The binder covers a mostly helical surface on an SCP2 domain-containing protein from Bacillaceae. Leucine, valine and aromatic side chains give this surface its nonpolar character, while lysines, arginines, a glutamate and a serine offer polar partners.

Target sequence: MRERIDRFASEIQNKKHVLLLVNKLELCLKIEAESGTFYLSFKDGRVDFHETCMHAGYTASISGKDALLEQLFDGDLKLRQGVNMNHISTDCPFRSQLVLESLFYLARPLPV

Starting design, a 73-residue minibinder: SNKSDKALEKIIYTLRYVVGNEASPEEAKKELEKIKKEAEKAGEEDAVKAVEEAIKIIHSPKKLVDLIAKILS

A model of the two together, with the target as the first chain:
Amino acid sequence: MRERIDRFASEIQNKKHVLLLVNKLELCLKIEAESGTFYLSFKDGRVDFHETCMHAGYTASISGKDALLEQLFDGDLKLRQGVNMNHISTDCPFRSQLVLESLFYLARPLPV
Amino acid sequence: SNKSDKALEKIIYTLRYVVGNEASPEEAKKELEKIKKEAEKAGEEDAVKAVEEAIKIIHSPKKLVDLIAKILS
Repeated sequence: MRERIDRFASEIQNKKHVLLLVNKLELCLKIEAESGTFYLSFKDGRVDFHETCMHAGYTASISGKDALLEQLFDGDLKLRQGVNMNHISTDCPFRSQLVLESLFYLARPLPV
Repeated sequence: SNKSDKALEKIIYTLRYVVGNEASPEEAKKELEKIKKEAEKAGEEDAVKAVEEAIKIIHSPKKLVDLIAKILS
């Protein structure tokens, strides 16, 4: 689980034009998995991964089984689909879900 | 749910596929023209404007991501 979130954060940070979406998000995301709780901060054009709650807390959360959350971070599961099928639970606003979904998709390595 | 949001969502998915190399610019233009016709019939001016902008910049992945960010702001 941890490795997938860290890879996602690194991929986004390395893709200059994708960081434009991060500037719009301004979100501290709590990720509630079976294996533990993780945090992603989207702020000031940066994505930062933490395993402890930030001073400011979190803005929204996503919850699901480890296998499904790993598919989400790999870009193999669309967030909107996971939410609609009740595989992923979230209190993110709809537009934030679309931004996150776009980040999950665009974080996938480009084919050679 | 808002009909305007559905048209904008279709536009975002179309642009995302071009940026991700899953659709060609030509395939994307065809889909965008379809979305535009539906939006015009529904009087969804924001969607029509978004399609017109998308077509102008369809060959620039950087500009397409910027447009996606603008739509979702």

All structures and outcomes described here are computed predictions, not experimental measurements.

At the start, helix 1 of the binder runs along target Leu98, Glu101, Ser102, Tyr105 and Leu106. Helix 4 covers target His17, Leu20, Leu21 and Lys24, and reaches Leu98 and Val99 near its end. Each step makes substitutions in the working design, the best variant so far, and is judged against it.

## Step 1: E9D and L72E

With E9D and L72E, the binder is predicted to end up binding worse. Binder Glu9 in helix 1 originally rests on target Leu98, and binder Leu72 in helix 4 on Leu98 and Val99. The variant cannot be placed reliably, so its contacts are unknown. A carboxylate probably suits this nonpolar patch poorly, although shortening residue 9 may also matter. The starting design is kept.

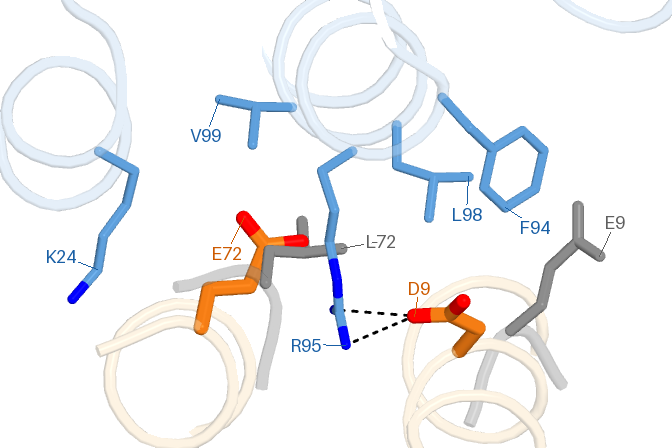
L72E and E9D near target Lys24, Phe94, Arg95, Leu98 and Val99, with old side chains in gray, new ones in orange and target residues in blue. Dashes in these pictures mark polar contacts in a single prediction; only those that persist from model to model count as bonds in the text.

## Step 2: G20A and V48E

If G20A and V48E are engineered into this binder, the target is expected to find it an essentially unchanged partner. In helix 1, alanine's methyl group turns a glancing contact with target Tyr105 into packing. Position 48 in helix 3 has no lasting contact with the target in either form, and binder Glu22 loses its salt bridge to target Arg108. Neither substitution is retained.

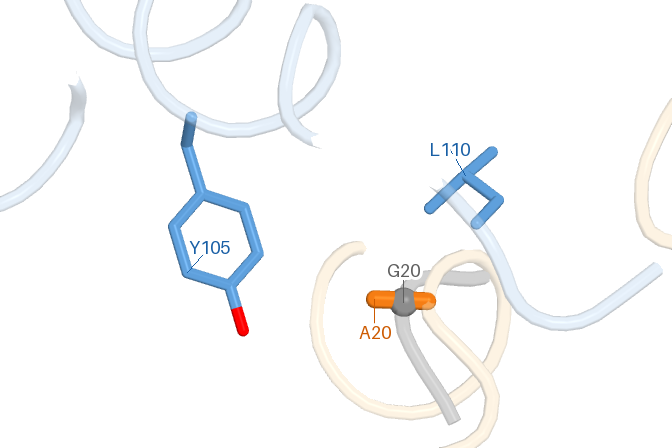
G20A beside target Tyr105 and Leu110.

## Step 3: V65S and L72D

Predicted binding to the target after V65S and L72D is sharply reduced. Both remove nonpolar side chains from helix 4, where Val65 lies against target His17 and Leu21, and Leu72 against target Leu98 and Val99. No dependable arrangement of the complex emerges, plausibly because short polar groups cannot cover these patches. The working design stands.

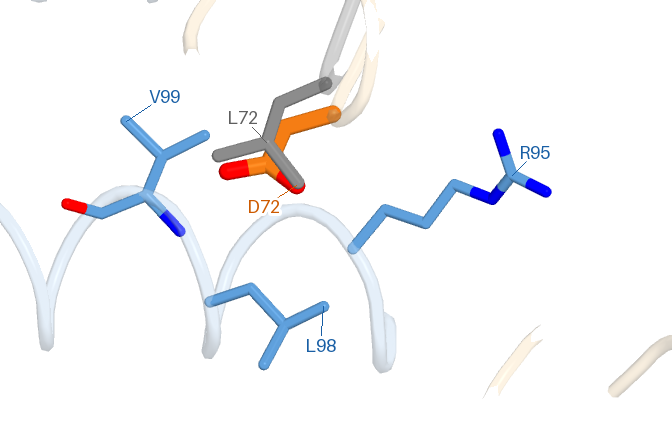
L72D with target Arg95, Leu98 and Val99.

## Step 4: E9Q and I68M

The E9Q/I68M variant of the binder gains a great deal of predicted affinity. Binder Gln9 still meets target Leu98, and Met68 in helix 4 meets target Leu21 as isoleucine does. Binder Asp5 loses its salt bridge to target Arg95, so the contacts do not explain the gain. A neutral amide may sit better beside leucine, or flexible methionine may fit more closely. Both substitutions enter the working design.

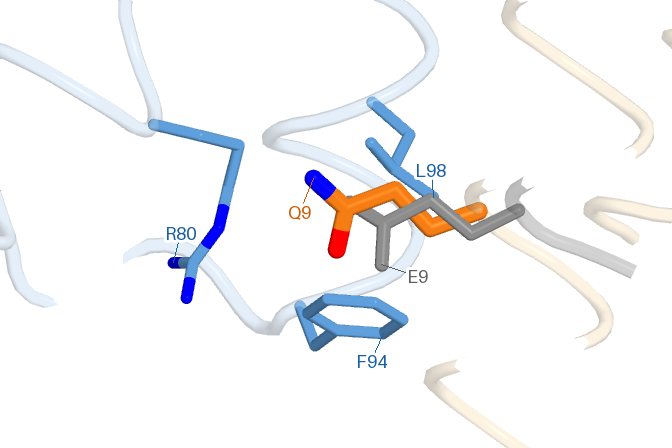
E9Q with target Arg80, Phe94 and Leu98.

## Step 5: K62Q and M68R

K62Q and M68R on the binder send modelled binding far down relative to the working design. Beforehand, these helix 4 residues contact target His17 and Leu21, respectively; afterwards the binder's placement is uncertain. Pressing a charged arginine against leucine is a likely penalty, though K62Q may contribute. Both are discarded.

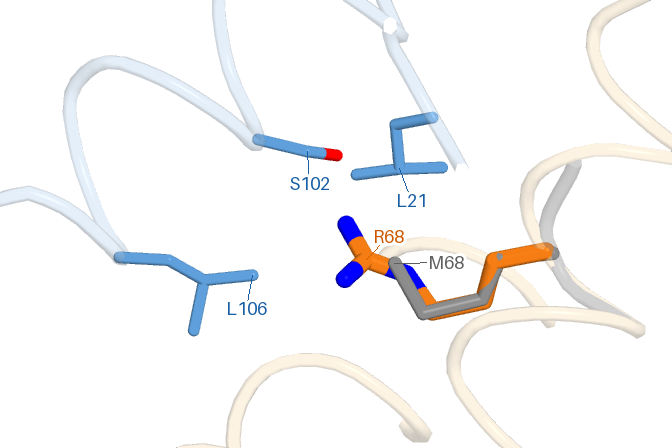
M68R near target Leu21, Ser102 and Leu106, with the variant superimposed on the earlier design's pose.

## Step 6: Q9F and V19L

As for Q9F and V19L, the binder ends up binding far worse in the prediction. In helix 1, Phe9 adds target Phe94 to the existing Leu98 contact, and Leu19 stays on target Leu106. Binder Tyr17, however, loses its hydrogen bond to target Lys78. The bulkier side chains may shift the helix enough to outweigh the extra packing. The pair is not carried forward.

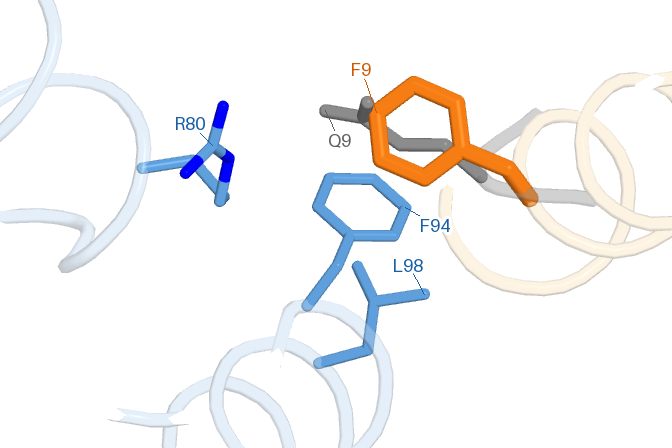
Q9F beside target Arg80, Phe94 and Leu98.

## Step 7: K3I and D66K

If K3I and D66K are introduced, the target is predicted to find the binder a tighter partner. Binder Lys3, in the N-terminal loop, has no stable contact, whereas Ile3 forms a backbone hydrogen bond with target Arg95. Binder Leu8 also gains target Leu98, and Gln9 gains target Phe94. Residue 66 in helix 4 only grazes target Leu20 before and after. Better seating of the N-terminus is a reasonable inference, although neither substitution is tested alone. Both join the working design.

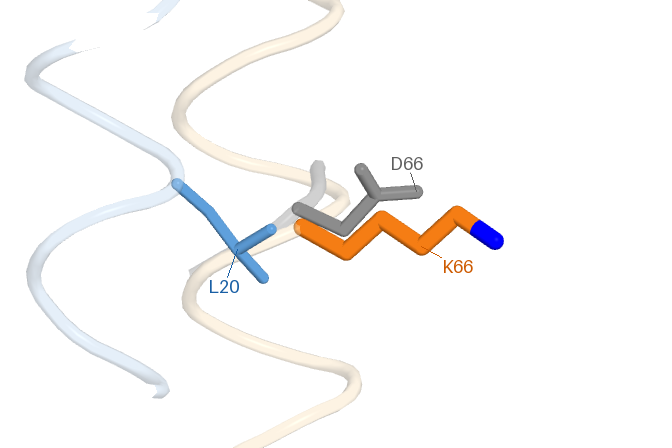
D66K next to target Leu20.

## Step 8: I12Y and V19M

Computed binding after I12Y and V19M is greatly reduced. In helix 1, Ile12 only brushes target Ser102, while Tyr12 lies against target Leu98 and Glu101 and hydrogen-bonds to Glu101 and Ser102. Meanwhile, binder Arg16 loses Ser102 and approaches the like charge of target Lys78, and binder Gln9 loses Leu98. Met19 only skims target Tyr105 and Leu106, giving up valine's packing on the latter. The tyrosine seems to make its bonds at its neighbours' expense. Neither substitution is kept.

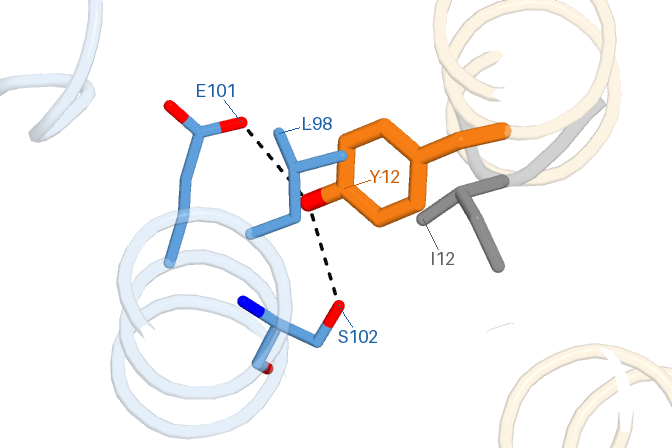
I12Y with target Leu98, Glu101 and Ser102.

## Step 9: Q9L and V19F

The Q9L/V19F variant loses much of its predicted affinity. Binder Leu9 retains glutamine's partners, target Phe94 and Leu98, and Phe19 reaches beyond target Leu106 to His17 and Leu110. Yet binder Tyr17, Val65 and Met68 lose their packing against target Tyr105, Leu20 and Leu21, respectively. The large ring may act as a wedge that disturbs both helices. The working design is unchanged.

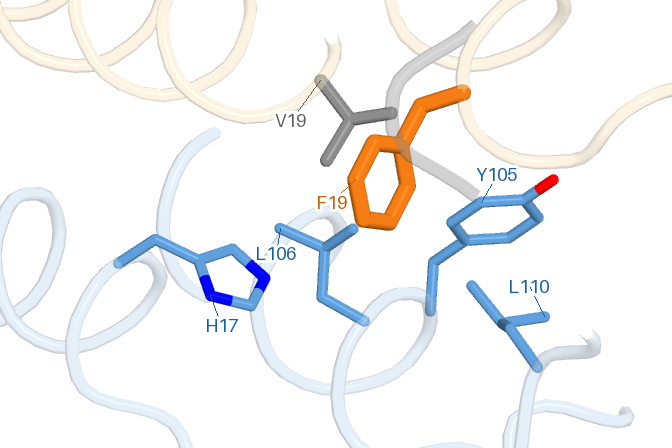
V19F among target His17, Tyr105, Leu106 and Leu110.

## Step 10: R16K and K66M

R16K and K66M on the binder leave predicted binding roughly flat against the working design. Lys16 in helix 1 preserves arginine's salt bridge to target Glu101 and its packing against Ser102 and Tyr105, but not the Ser102 hydrogen bond or the Glu101 packing. Binder Met66 settles onto target Leu20, and Leu72 picks up target Arg95. Keeping the positive charge may suffice, or small gains may offset small losses. The pair is not adopted.

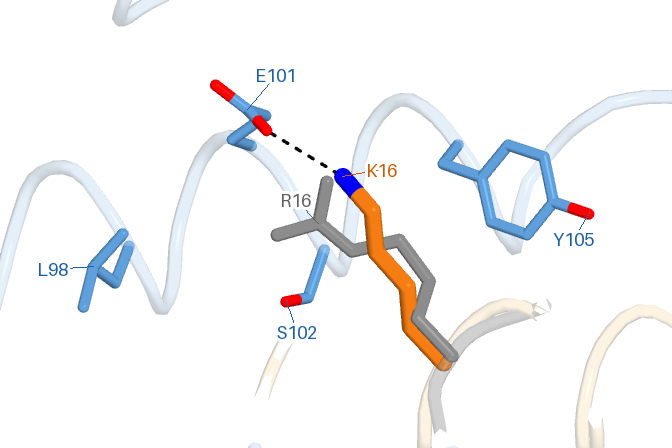
R16K with target Leu98, Glu101, Ser102 and Tyr105.

## Step 11: I3Y and D5M

With I3Y and D5M, the binder is expected to bind about as well as before. Tyr3 gives up the backbone hydrogen bond to target Arg95, while Met5 in helix 1 lies on target Phe94 as aspartate does. Among other shifts, binder Leu8 gains Phe94 as Gln9 loses both Phe94 and Leu98. Contacts appear to be redistributed without net benefit, and the working design stays.

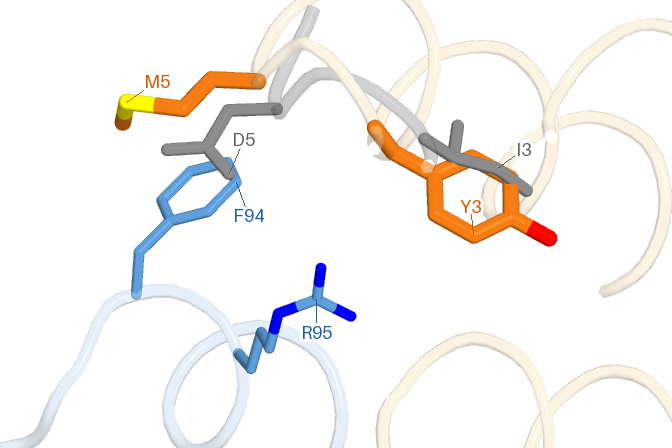
D5M and I3Y near target Phe94 and Arg95.

## Step 12: D5V and L72Y

If D5V and L72Y are built in, the target is predicted to find the binder a much looser partner. Residue 5 remains on target Phe94. Binder Tyr72 keeps target Leu98 and Val99, adds Leu21, and hydrogen-bonds to Ser102 and the Leu98 backbone, while target Lys24 trades binder Ser73 for Ala69. These contacts do not account for the loss, though tyrosine may be too large for a site that fits leucine. Both substitutions are dropped.

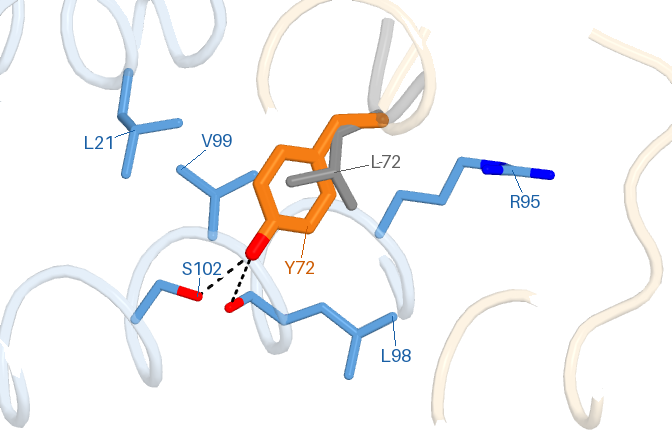
L72Y among target Leu21, Arg95, Leu98, Val99 and Ser102.

## Step 13: G20I and E22K

Modelled binding after G20I and E22K is strongly reduced. Binder Ile20, like glycine, makes only marginal contact with target Tyr105 and Leu106. In the following loop, Glu22 leans on and hydrogen-bonds to target Tyr105, whereas Lys22 does neither and brings a positive charge close to target Arg108. Repulsion is a plausible cause, and losses extend to binder Tyr17, Val65 and Ile71. The variant is set aside.

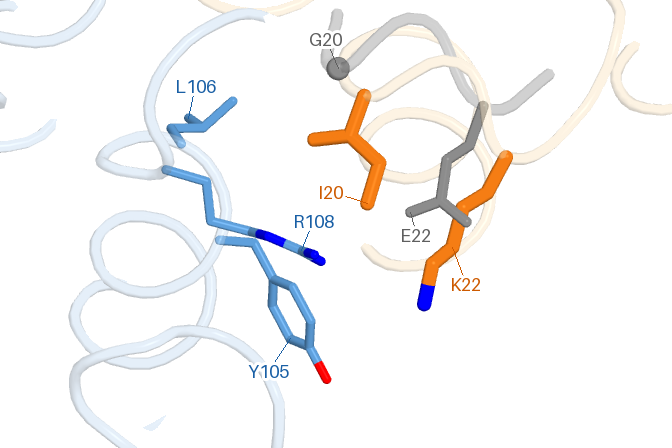
G20I and E22K with target Tyr105, Leu106 and Arg108.

## Step 14: I3V and D5N

The I3V/D5N variant approximately keeps its predicted affinity. Binder Val3 maintains the backbone hydrogen bond to target Arg95, and Asn5 the contact with target Phe94. This suggests that neither isoleucine's extra carbon nor aspartate's charge is essential here. The working design retains Ile3 and Asp5.

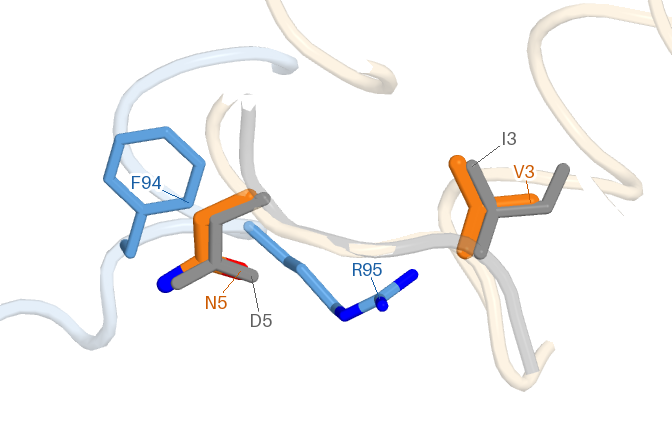
D5N and I3V beside target Phe94 and Arg95.

## Step 15: Y13R and K66E

Y13R and K66E on the binder hold computed binding about level with the working design. In helix 1, Arg13 exchanges tyrosine's hydrogen bond and packing with target Glu101 for a salt bridge, apparently a fair trade. Binder Glu66 rests more fully on target Leu20 than lysine does, and the charge reversal seems to be tolerated. Neither is carried forward.

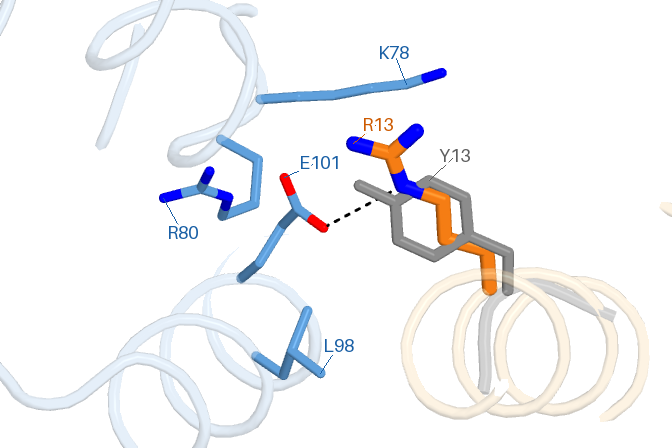
Y13R with target Lys78, Arg80, Leu98 and Glu101.

## Step 16: V19L and G20L

As for V19L and G20L, the binder ends up with far weaker predicted binding. Residue 19 stays on target Leu106, and the new leucine at binder position 20 presses on target Tyr105 and Leu106, which glycine scarcely reaches. Binder Tyr17 and Glu22 both lose their hold on Tyr105, suggesting that added bulk crowds out established interactions. The working design stands.

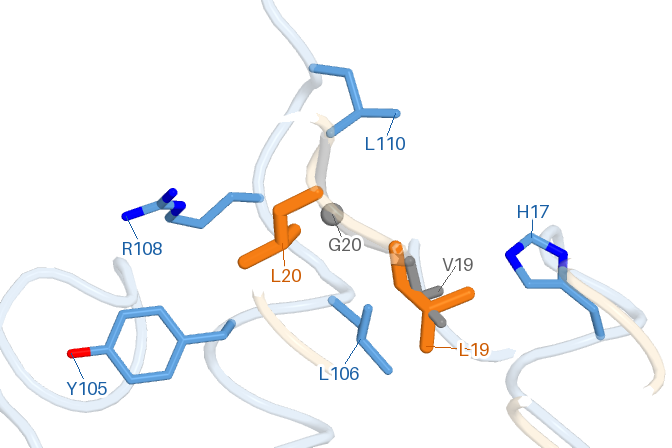
G20L and V19L near target His17, Tyr105, Leu106, Arg108 and Leu110.

## Step 17: R16N and L72Q

If R16N and L72Q are engineered in, the target is expected to find the binder a looser partner. Asn16 retains the contacts with target Ser102 and Tyr105 but lacks the salt bridge to Glu101. Gln72 stays on target Val99 and hydrogen-bonds to its backbone, yet leaves Leu98, and binder Ile71 loses its backbone bond to target Arg95. Lost charge pairing and poorer nonpolar coverage could each contribute. Neither substitution is kept.

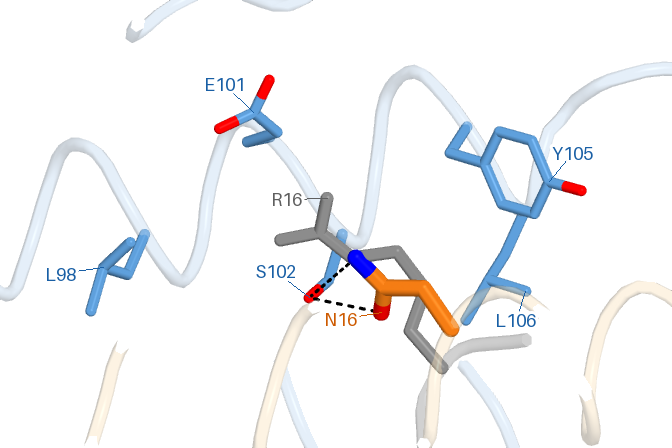
R16N with target Leu98, Glu101, Ser102, Tyr105 and Leu106.

## The resulting design and the target's preferences

The best design overall is that of step 7, carrying K3I, E9Q, D66K and I68M. It is predicted to bind far better than the start, with a confidently modelled interface.

Final sequence: SNISDKALQKIIYTLRYVVGNEASPEEAKKELEKIKKEAEKAGEEDAVKAVEEAIKIIHSPKKLVKLMAKILS

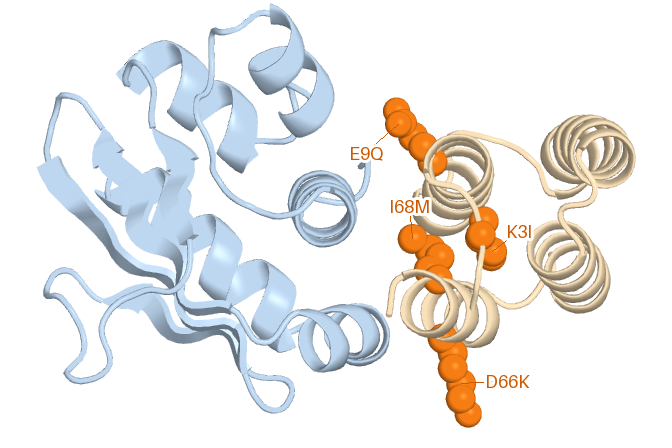
The whole final complex, with the target in pale blue, the binder in pale orange and side chains that differ from the start as orange spheres.

Because substitutions come in pairs, preferences at single positions are inferences. On helix 4, the predictions favor medium-sized nonpolar side chains: Val65 against target His17, Leu20 and Leu21, Met68 against Leu21, and Leu72 against Leu98 and Val99. Every variant with an acidic, amide or aromatic residue at binder position 72 fares worse.

On helix 1, they favor neutral Gln9 beside target Phe94 and Leu98, a hydrogen-bonding or positive residue at 13 and a positive one at 16 for target Glu101, and Tyr17 for target Lys78 and Tyr105. Compact Val19 suits target Leu106, and every variant that enlarges it fares far worse. In the loops, the favored residues are isoleucine or valine at 3, whose backbone engages target Arg95, and Glu22 beside target Tyr105. Binder positions 5 and 66 accept varied chemistry.

The predictions disfavor charge against the nonpolar patches under binder positions 68 and 72, bulk at 19 and 20, and a positive residue near target Arg108. They also tend to disfavor larger side chains that win new contacts by displacing those of their neighbours.